Mutating a minibinder against a Mesoplasma pentapeptide repeat protein

The target is a pentapeptide repeat-containing protein from Mesoplasma melaleucae, or possibly one domain of it: MKSIKGNLIVKNKLFKNAYLHDKKIYNSIFINCVFRNITFSAEFSKVKFKNCKFQSCIFEFDSEWRKIRFIECSFTKNLFFPKTFKHIYFKSNIFYKNLTSGNILENNKFVYKVKGIKDISQITWGDHY

The starting design is a helical minibinder of 63 residues: MDDDLIEKLIDAVYEAAKRRKKGDSSDSDKEVEELIEEIEKRAKAKNSKYLERILKNIKKFLR

This is the structural model for those sequences.
């Protein structure tokens, strides 16, 4: 049974050392949040992350992500192999030492303003400004 | 303290994956294996579902 959380506006929060599961988060906005050592096992739909940091997080095999916007975020040392990663929009993000599965690339729009990198799996150390 | 080990494990997995793309995989796997064993001990000692889930994910990612 999933807990459903909709229409959230979350600002300036630190989330760390947690296993986020059995939740559906929709129609929500996270601004200036830090996610550190989070294992995401939840469903996210129609969610915007602006100026957020994701550090050593796991976008795990049971997580579902649909219609997500990541704007001006940073992603450091994360593992990405979600069950569903569709209609994801990236704009002006910084990536450093992230790993992805091959299927994360389908049906996603990937926009870099700073580097022009189009494939998150090609990002290595030092790819940030 | 567990935070540090998890971050080391993820970093070690990254380095192992990077070496596998270059065709050299054997030595980097030992560091990952050692970290997994240490975290397994802590997960059992604390009965931590958080640590258990992390380990499950890492093992699935590595196959």
């Amino acid at each position: 049974m999933k807990s459903i959380k909709g229409n959230l506006i979350v600002k300036n929060k630190l989330f760390k050392n947690a296993y986020l599961h059995d939740k559906k988060i929709y129609n929500s906005i996270f601004i200036n949040c830090v996610f550190r050592n989070i294992t995401f096992s939840a469903e996210f739909s129609k969610v915007k992350f602006k100026n957020c940091k994701f550090q050593s997080c796991i976008f795990e095999f049971d997580s579902e992500w649909r219609k997500i916007r990541f704007i001006e975020c940073s992603f450091t040392k994360n593992l990405f192999f979600p069950k569903t990663f569709k209609h994801i929009y990236f704009k002006s993000n910084i990536f450093y030492k992230n790993l992805t599965s091959g299927n994360i690339l389908e049906n996603n729009k990937f926009v870099y303003k700073v580097k022009g990198i189009k494939d998150i799996s090609q990002i290595t150390w030092g790819d940030h400004y | 303290m567990d935070d540090d080990l998890i971050e080391k494990l993820i970093d070690a997995v990254y380095e192992a994956a990077k070496r596998r793309k270059k065709g050299d995989s054997s030595d980097s796997d030992k560091e990952v294996e050692e970290l997994i064993e240490e975290i397994e001990k802590r997960a059992k000692a604390k009965n931590s579902k958080y640590l258990e889930r992390i380990l499950k994910n890492i093992k699935k990612f590595l196959r």

The site spans strands and loops of the target. A hydrophobic patch of I58, F61, L79, F81 and L99 is accompanied by N17, Y19 and N37, acidic E60 and D62, and basic K77 and K97. The binder meets it with helices 1 and 3. Every structure and outcome here is computed, and nothing has been measured. Each step mutates the running best, and its mutations carry forward only if it ranks better.

Step 1 makes I54V in helix 3, and computed binding goes up. The isoleucine rests against target I58, whereas the valine only grazes I58 and T39. Binder D3 also gains a backbone hydrogen bond to target N37. Removing a carbon may let the helix settle more comfortably, and V54 is kept.

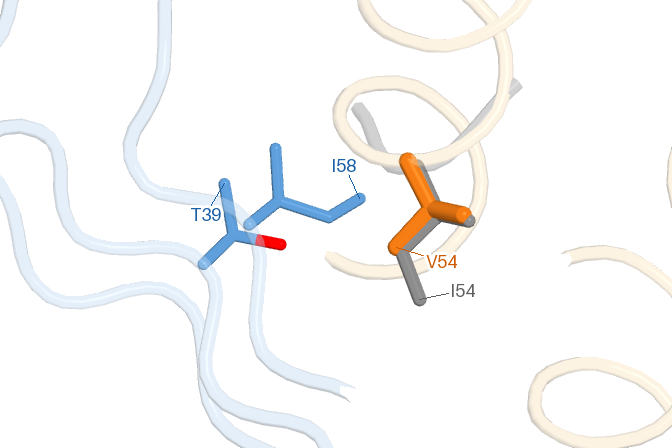
I54V beside target T39 and I58, with the old side chain gray, the new one orange and target residues blue. Throughout, dashed lines are the polar contacts of just the one model drawn; the text goes by what most predictions agree on, which may be fewer bonds.

Step 2 combines D3Q in helix 1 with F61I in helix 3 and ranks far worse. Binder F61 reaches target L79, F81, L99, T100 and S101, but isoleucine reaches only L79 and F81. Q3 loses the hydrogen bond to target N37 and hardly meets N17, while binder R53 comes off target F61. Losing the broad ring is a plausible cause, though either mutation could contribute.

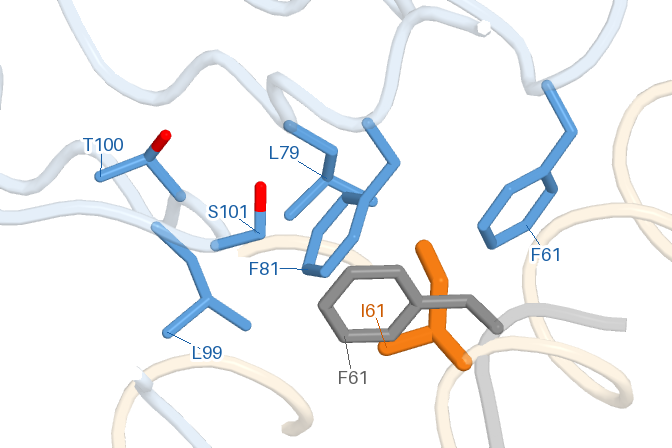
Binder F61I with target F61, L79, F81, L99, T100 and S101.

Step 3, I10F in helix 1, gives a better predicted binder. The isoleucine lies against target S56, and phenylalanine extends that contact to I58. The larger ring probably covers more of the hydrophobic patch, although contacts also shift around binder D3 and Y50. F10 carries forward.

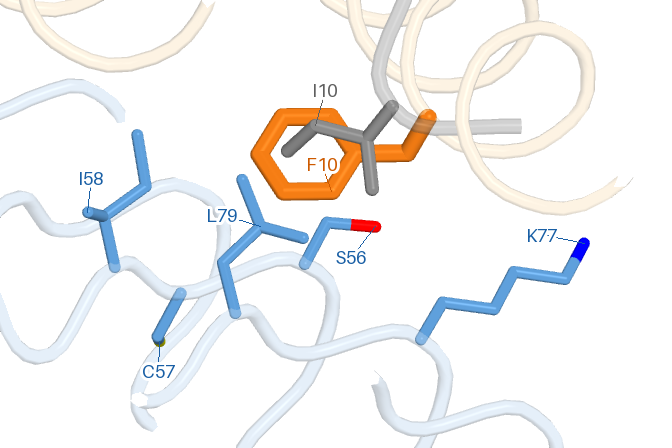
I10F with target S56, C57, I58, K77 and L79.

Step 4, R53Y in helix 3, is predicted to be strongly deleterious. Arginine forms salt bridges with target E60 and D62, and both hydrogen bonds to and leans on Y19. Tyrosine retains only the packing, and binder K56 and N57 lose touch with target F61. A neutral ring seems a poor substitute for a positive charge beside the acidic pair.

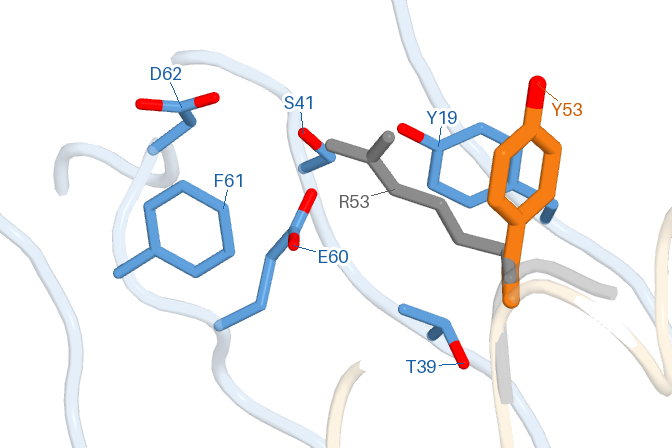
R53Y near target Y19, E60, F61 and D62.

Step 5 tries Y14H in helix 1, and computed binding goes down. Both rings sit against target K97 and L99, so the contacts do not explain the drop. The smaller, more polar histidine may cover their aliphatic portions less well.

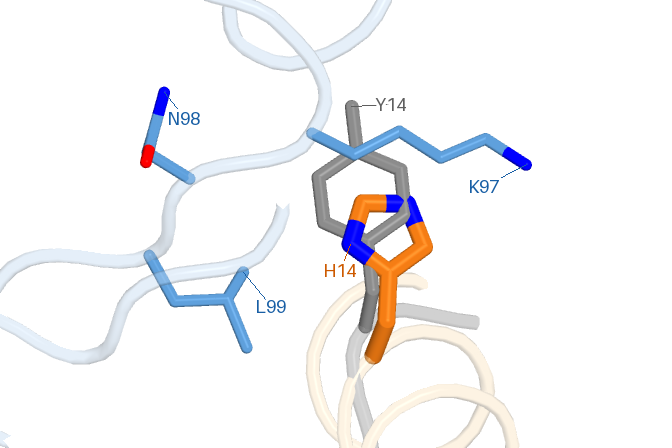
Y14H beside target K97, N98 and L99.

Step 6 pairs D3E with D29E and is expected to help. E3 keeps the hydrogen bond to target N17 and adds packing against it, while binder E7 gains hydrogen bonds to target N37 and S56. Position 29, in helix 2, has no lasting target contact either way. The extra reach at position 3 is the likelier explanation, but it is not tested alone. Both mutations stay.

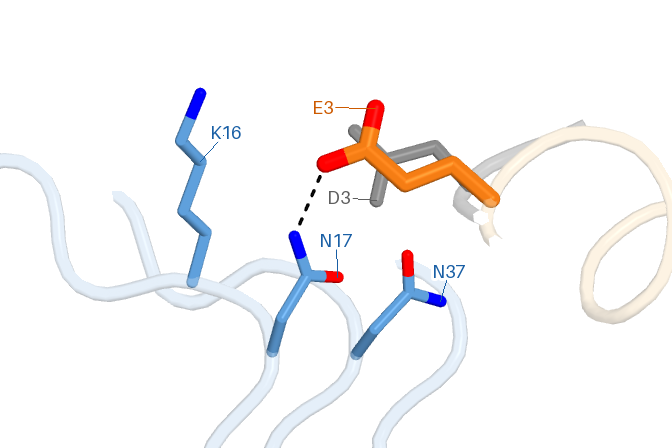
D3E with target K16, N17 and N37.

Step 7 makes E7Y and R20I in helix 1, giving a much poorer predicted binder. Y7 rests on target S56 but lacks the glutamate's hydrogen bonds to N37 and S56. I20 gives up the arginine's hydrogen bond and packing with target Y129. Both remove polar interactions, and a new salt bridge from binder D11 to target K97 apparently cannot compensate.

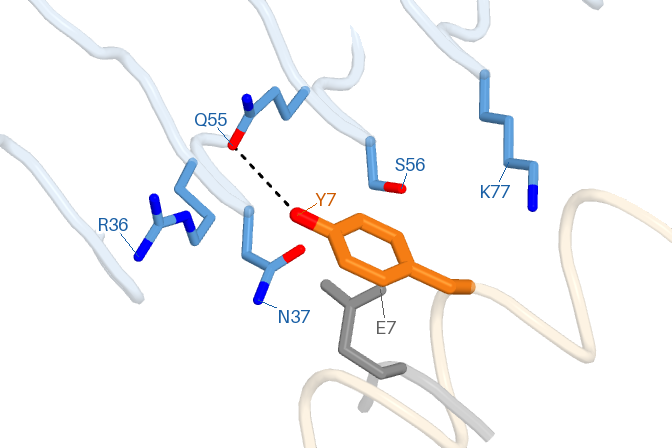
E7Y among target R36, N37, Q55, S56 and K77.

Step 8 introduces Y14I and Y50E, and computed binding falls sharply. Beforehand, Y14 covers target K97 and L99, while Y50 in helix 3 lies across target N17, A18 and Y19 and hydrogen bonds to the N37 backbone. The variant cannot be placed reliably on the target, so its contacts are unknown and neither mutation can be singled out.

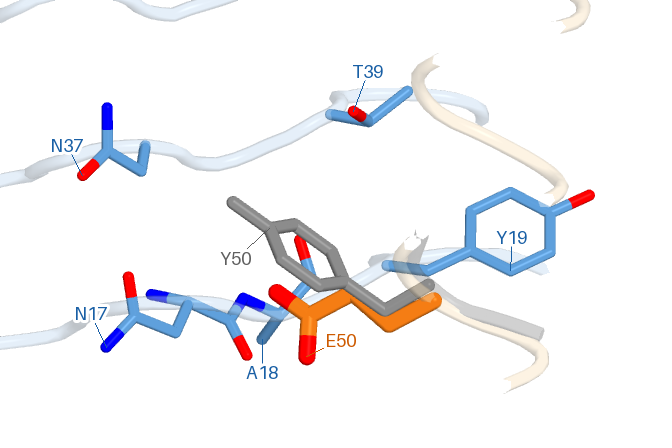
Y50E, with the variant laid onto the earlier design's pose, near target N17, A18, Y19 and N37.

Step 9, K18G in helix 1, is expected to hurt. Neither residue consistently touches the target, so the contacts offer no explanation. Glycine's flexibility may destabilize the helix.

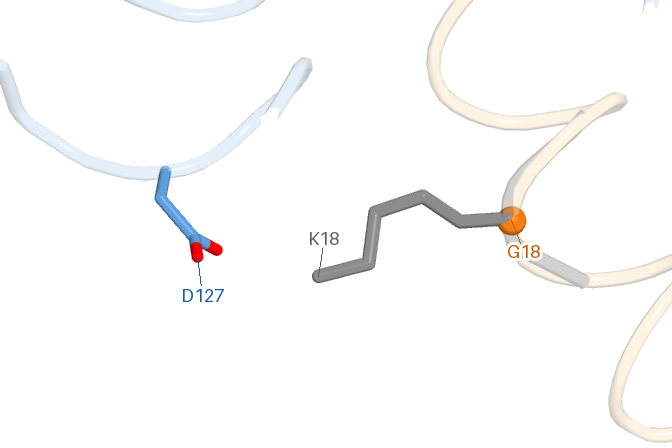
K18G shown with target D127.

Step 10, Y50A, is predicted to be roughly neutral. Alanine touches only target A18, giving up N17, Y19 and the hydrogen bond to N37. Elsewhere, binder I6 picks up target N37, binder F10 picks up target K77, and binder E7 trades its hydrogen bonds for a salt bridge to that lysine. Either these gains compensate or the tyrosine matters less than its contacts suggest. The running best keeps Y50.

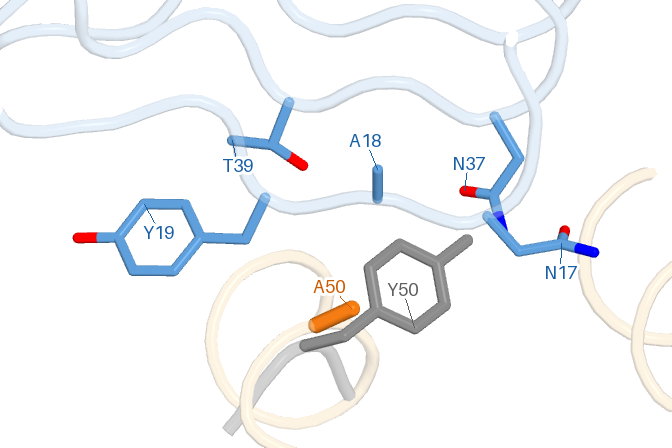
Y50A with target N17, A18, Y19, N37 and T39.

Step 11 combines A16V in helix 1 with K60R in helix 3 and ranks better. Position 16 has no persistent target contact before or after, and R60 meets target F61 and F81 just as the lysine does. The contacts leave the gain unexplained, although arginine's flat guanidinium group may suit those rings. Both mutations join the running best.

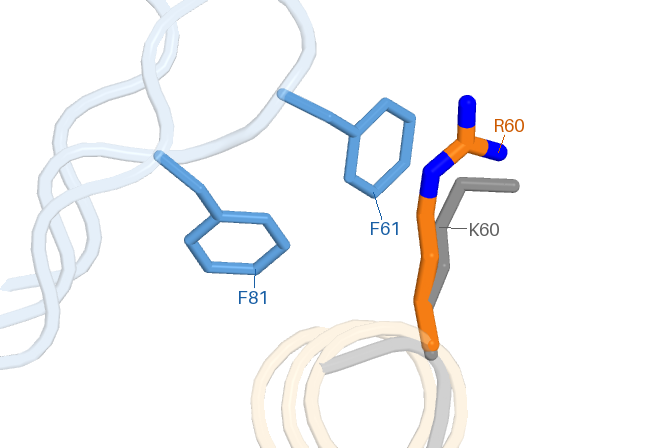
K60R beside target F61 and F81.

Step 12 makes F61Y, a poorer predicted binder. Tyrosine keeps target L79 and L99 but loses F81, T100 and S101. Among other shifts, binder F10 leaves target L79 and binder A17 leaves target L99. Since the only addition is a hydroxyl, this largely hydrophobic spot seems to accommodate a polar tip badly.

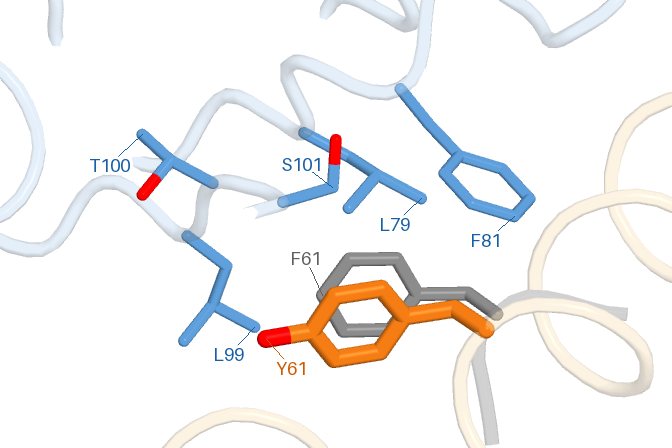
Binder F61Y with target L79, F81, L99, T100 and S101.

Step 13, F10I with F61I, is expected to hurt a great deal. I10 no longer reaches target I58. I61 holds target L79 and F81 and adds target F61, but loses L99, T100 and S101. The effects cannot be separated here, though step 3 independently favors phenylalanine at position 10.

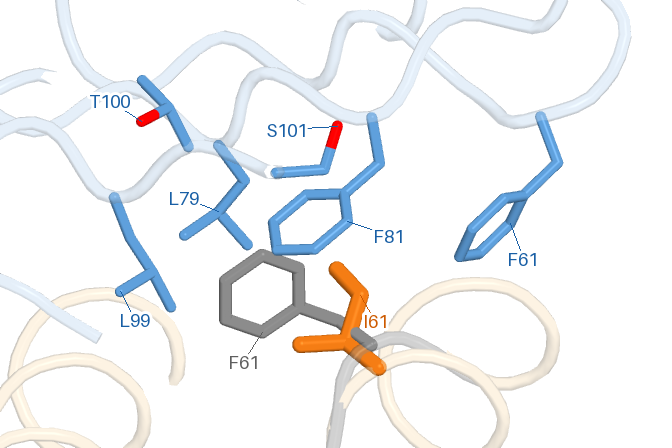
Binder F61I among target F61, L79, F81, L99, T100 and S101.

Step 14 puts R53K and N57F into helix 3, and the design ranks worse. K53 still leans on target Y19 but loses the hydrogen bond to it and the salt bridges to E60 and D62. F57 gains target T39 while losing target F61 and the asparagine's hydrogen bond to E60. Together they strip polar partners from the acidic loop, which may explain the decline.

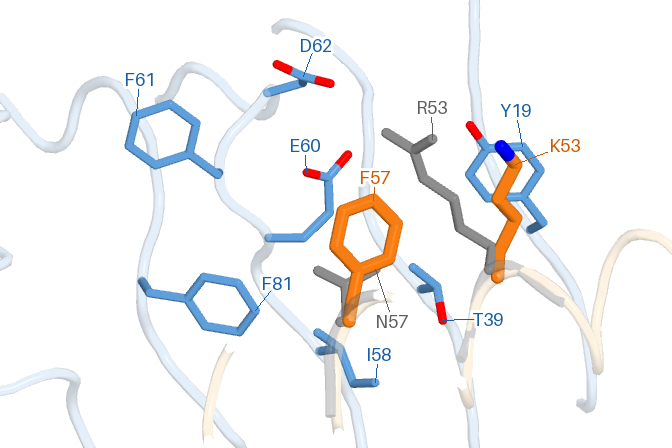
N57F and R53K with target Y19, T39, I58, E60, F61, D62 and F81.

Step 15 pairs E3G with N57F and is predicted to be highly deleterious. Glycine loses the hydrogen bond to target N17 and only brushes the surface. F57 adds target L79 but again cannot hydrogen bond to E60, and binder K56, R60 and F61 each lose some packing. The bulky ring may displace its neighbors, though the glycine could matter as much.

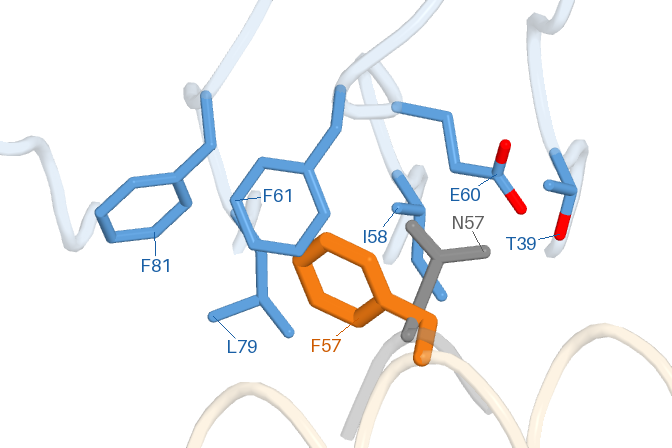
N57F among target T39, I58, E60, F61, L79 and F81.

Step 16 makes D27E and R53K, and computed binding goes down. Position 27 in helix 2 has no stable target contact in either form. Lysine keeps the interactions with target Y19 and E60 this time but misses D62, and binder K56 and N57 come off target F61. Arginine's wider charged group probably bridges the two acids better, although D27E cannot be excluded.

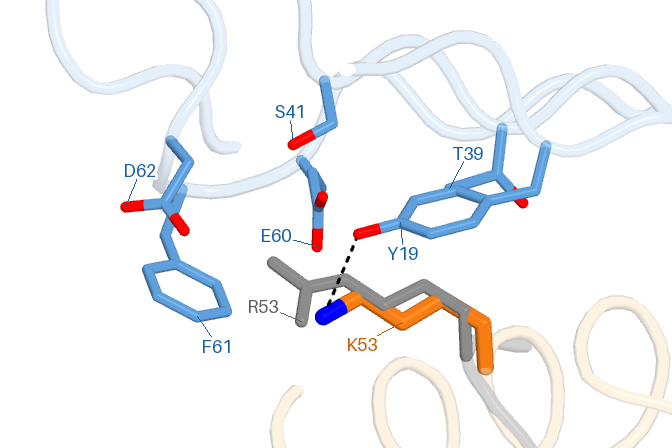
R53K near target Y19, E60, F61 and D62.

Step 17, K49R and I58P in helix 3, ranks far worse. Binder K49 and I58 only skim target Y19 and L79, respectively, and the variant has no trustworthy placement to compare. Proline lacks the backbone NH needed for helical hydrogen bonding, so a disrupted helix 3 is the likely, though unisolated, cause.

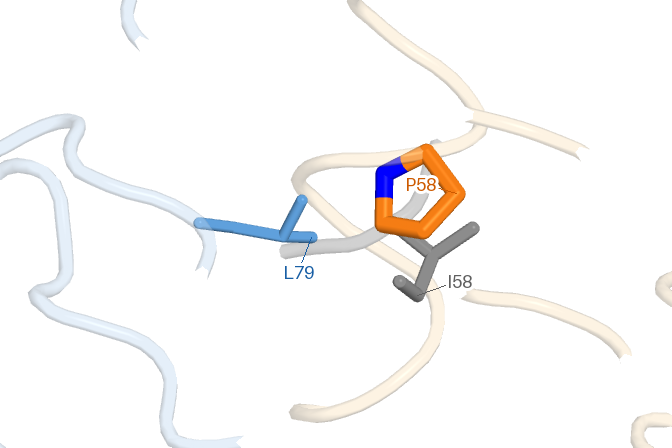
Binder I58P, with the variant laid onto the earlier design's pose, near target L79.

The overall best is the design from step 11, carrying D3E, I10F, A16V, D29E, I54V and K60R. It ranks far better than the start and has a confidently predicted interface.

Its sequence is: MDEDLIEKLFDAVYEVAKRRKKGDSSDSEKEVEELIEEIEKRAKAKNSKYLERVLKNIKRFLR

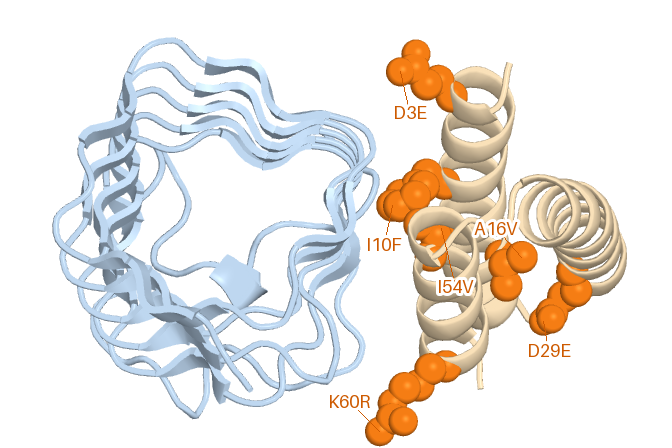
The final complex, with the target pale blue, the binder pale orange and side chains that differ from the start as orange spheres.

The predictions favor a binder that covers this target's hydrophobic patch with aromatic rings. That means phenylalanine at binder position 10 against target S56, I58 and L79, phenylalanine at 61 against target L79, F81 and L99 through S101, and tyrosine at 14 over target K97 and L99. At 54, the smaller valine is preferred to isoleucine.

They also favor well-matched polar partners, most clearly arginine at binder position 53 for target E60 and D62. Paired mutations give less direct support to asparagine at 57 for target E60, glutamates at 3 and 7 for target N17 and S56, and arginine at 60 over target F61 and F81. Binder position 50 tolerates alanine despite the tyrosine's broad contacts. The changes to avoid, by these predictions, are shrinking the rings at 10, 14 or 61, adding a hydroxyl at 61, removing partners of the acidic loop, and putting glycine or proline into the contacting helices.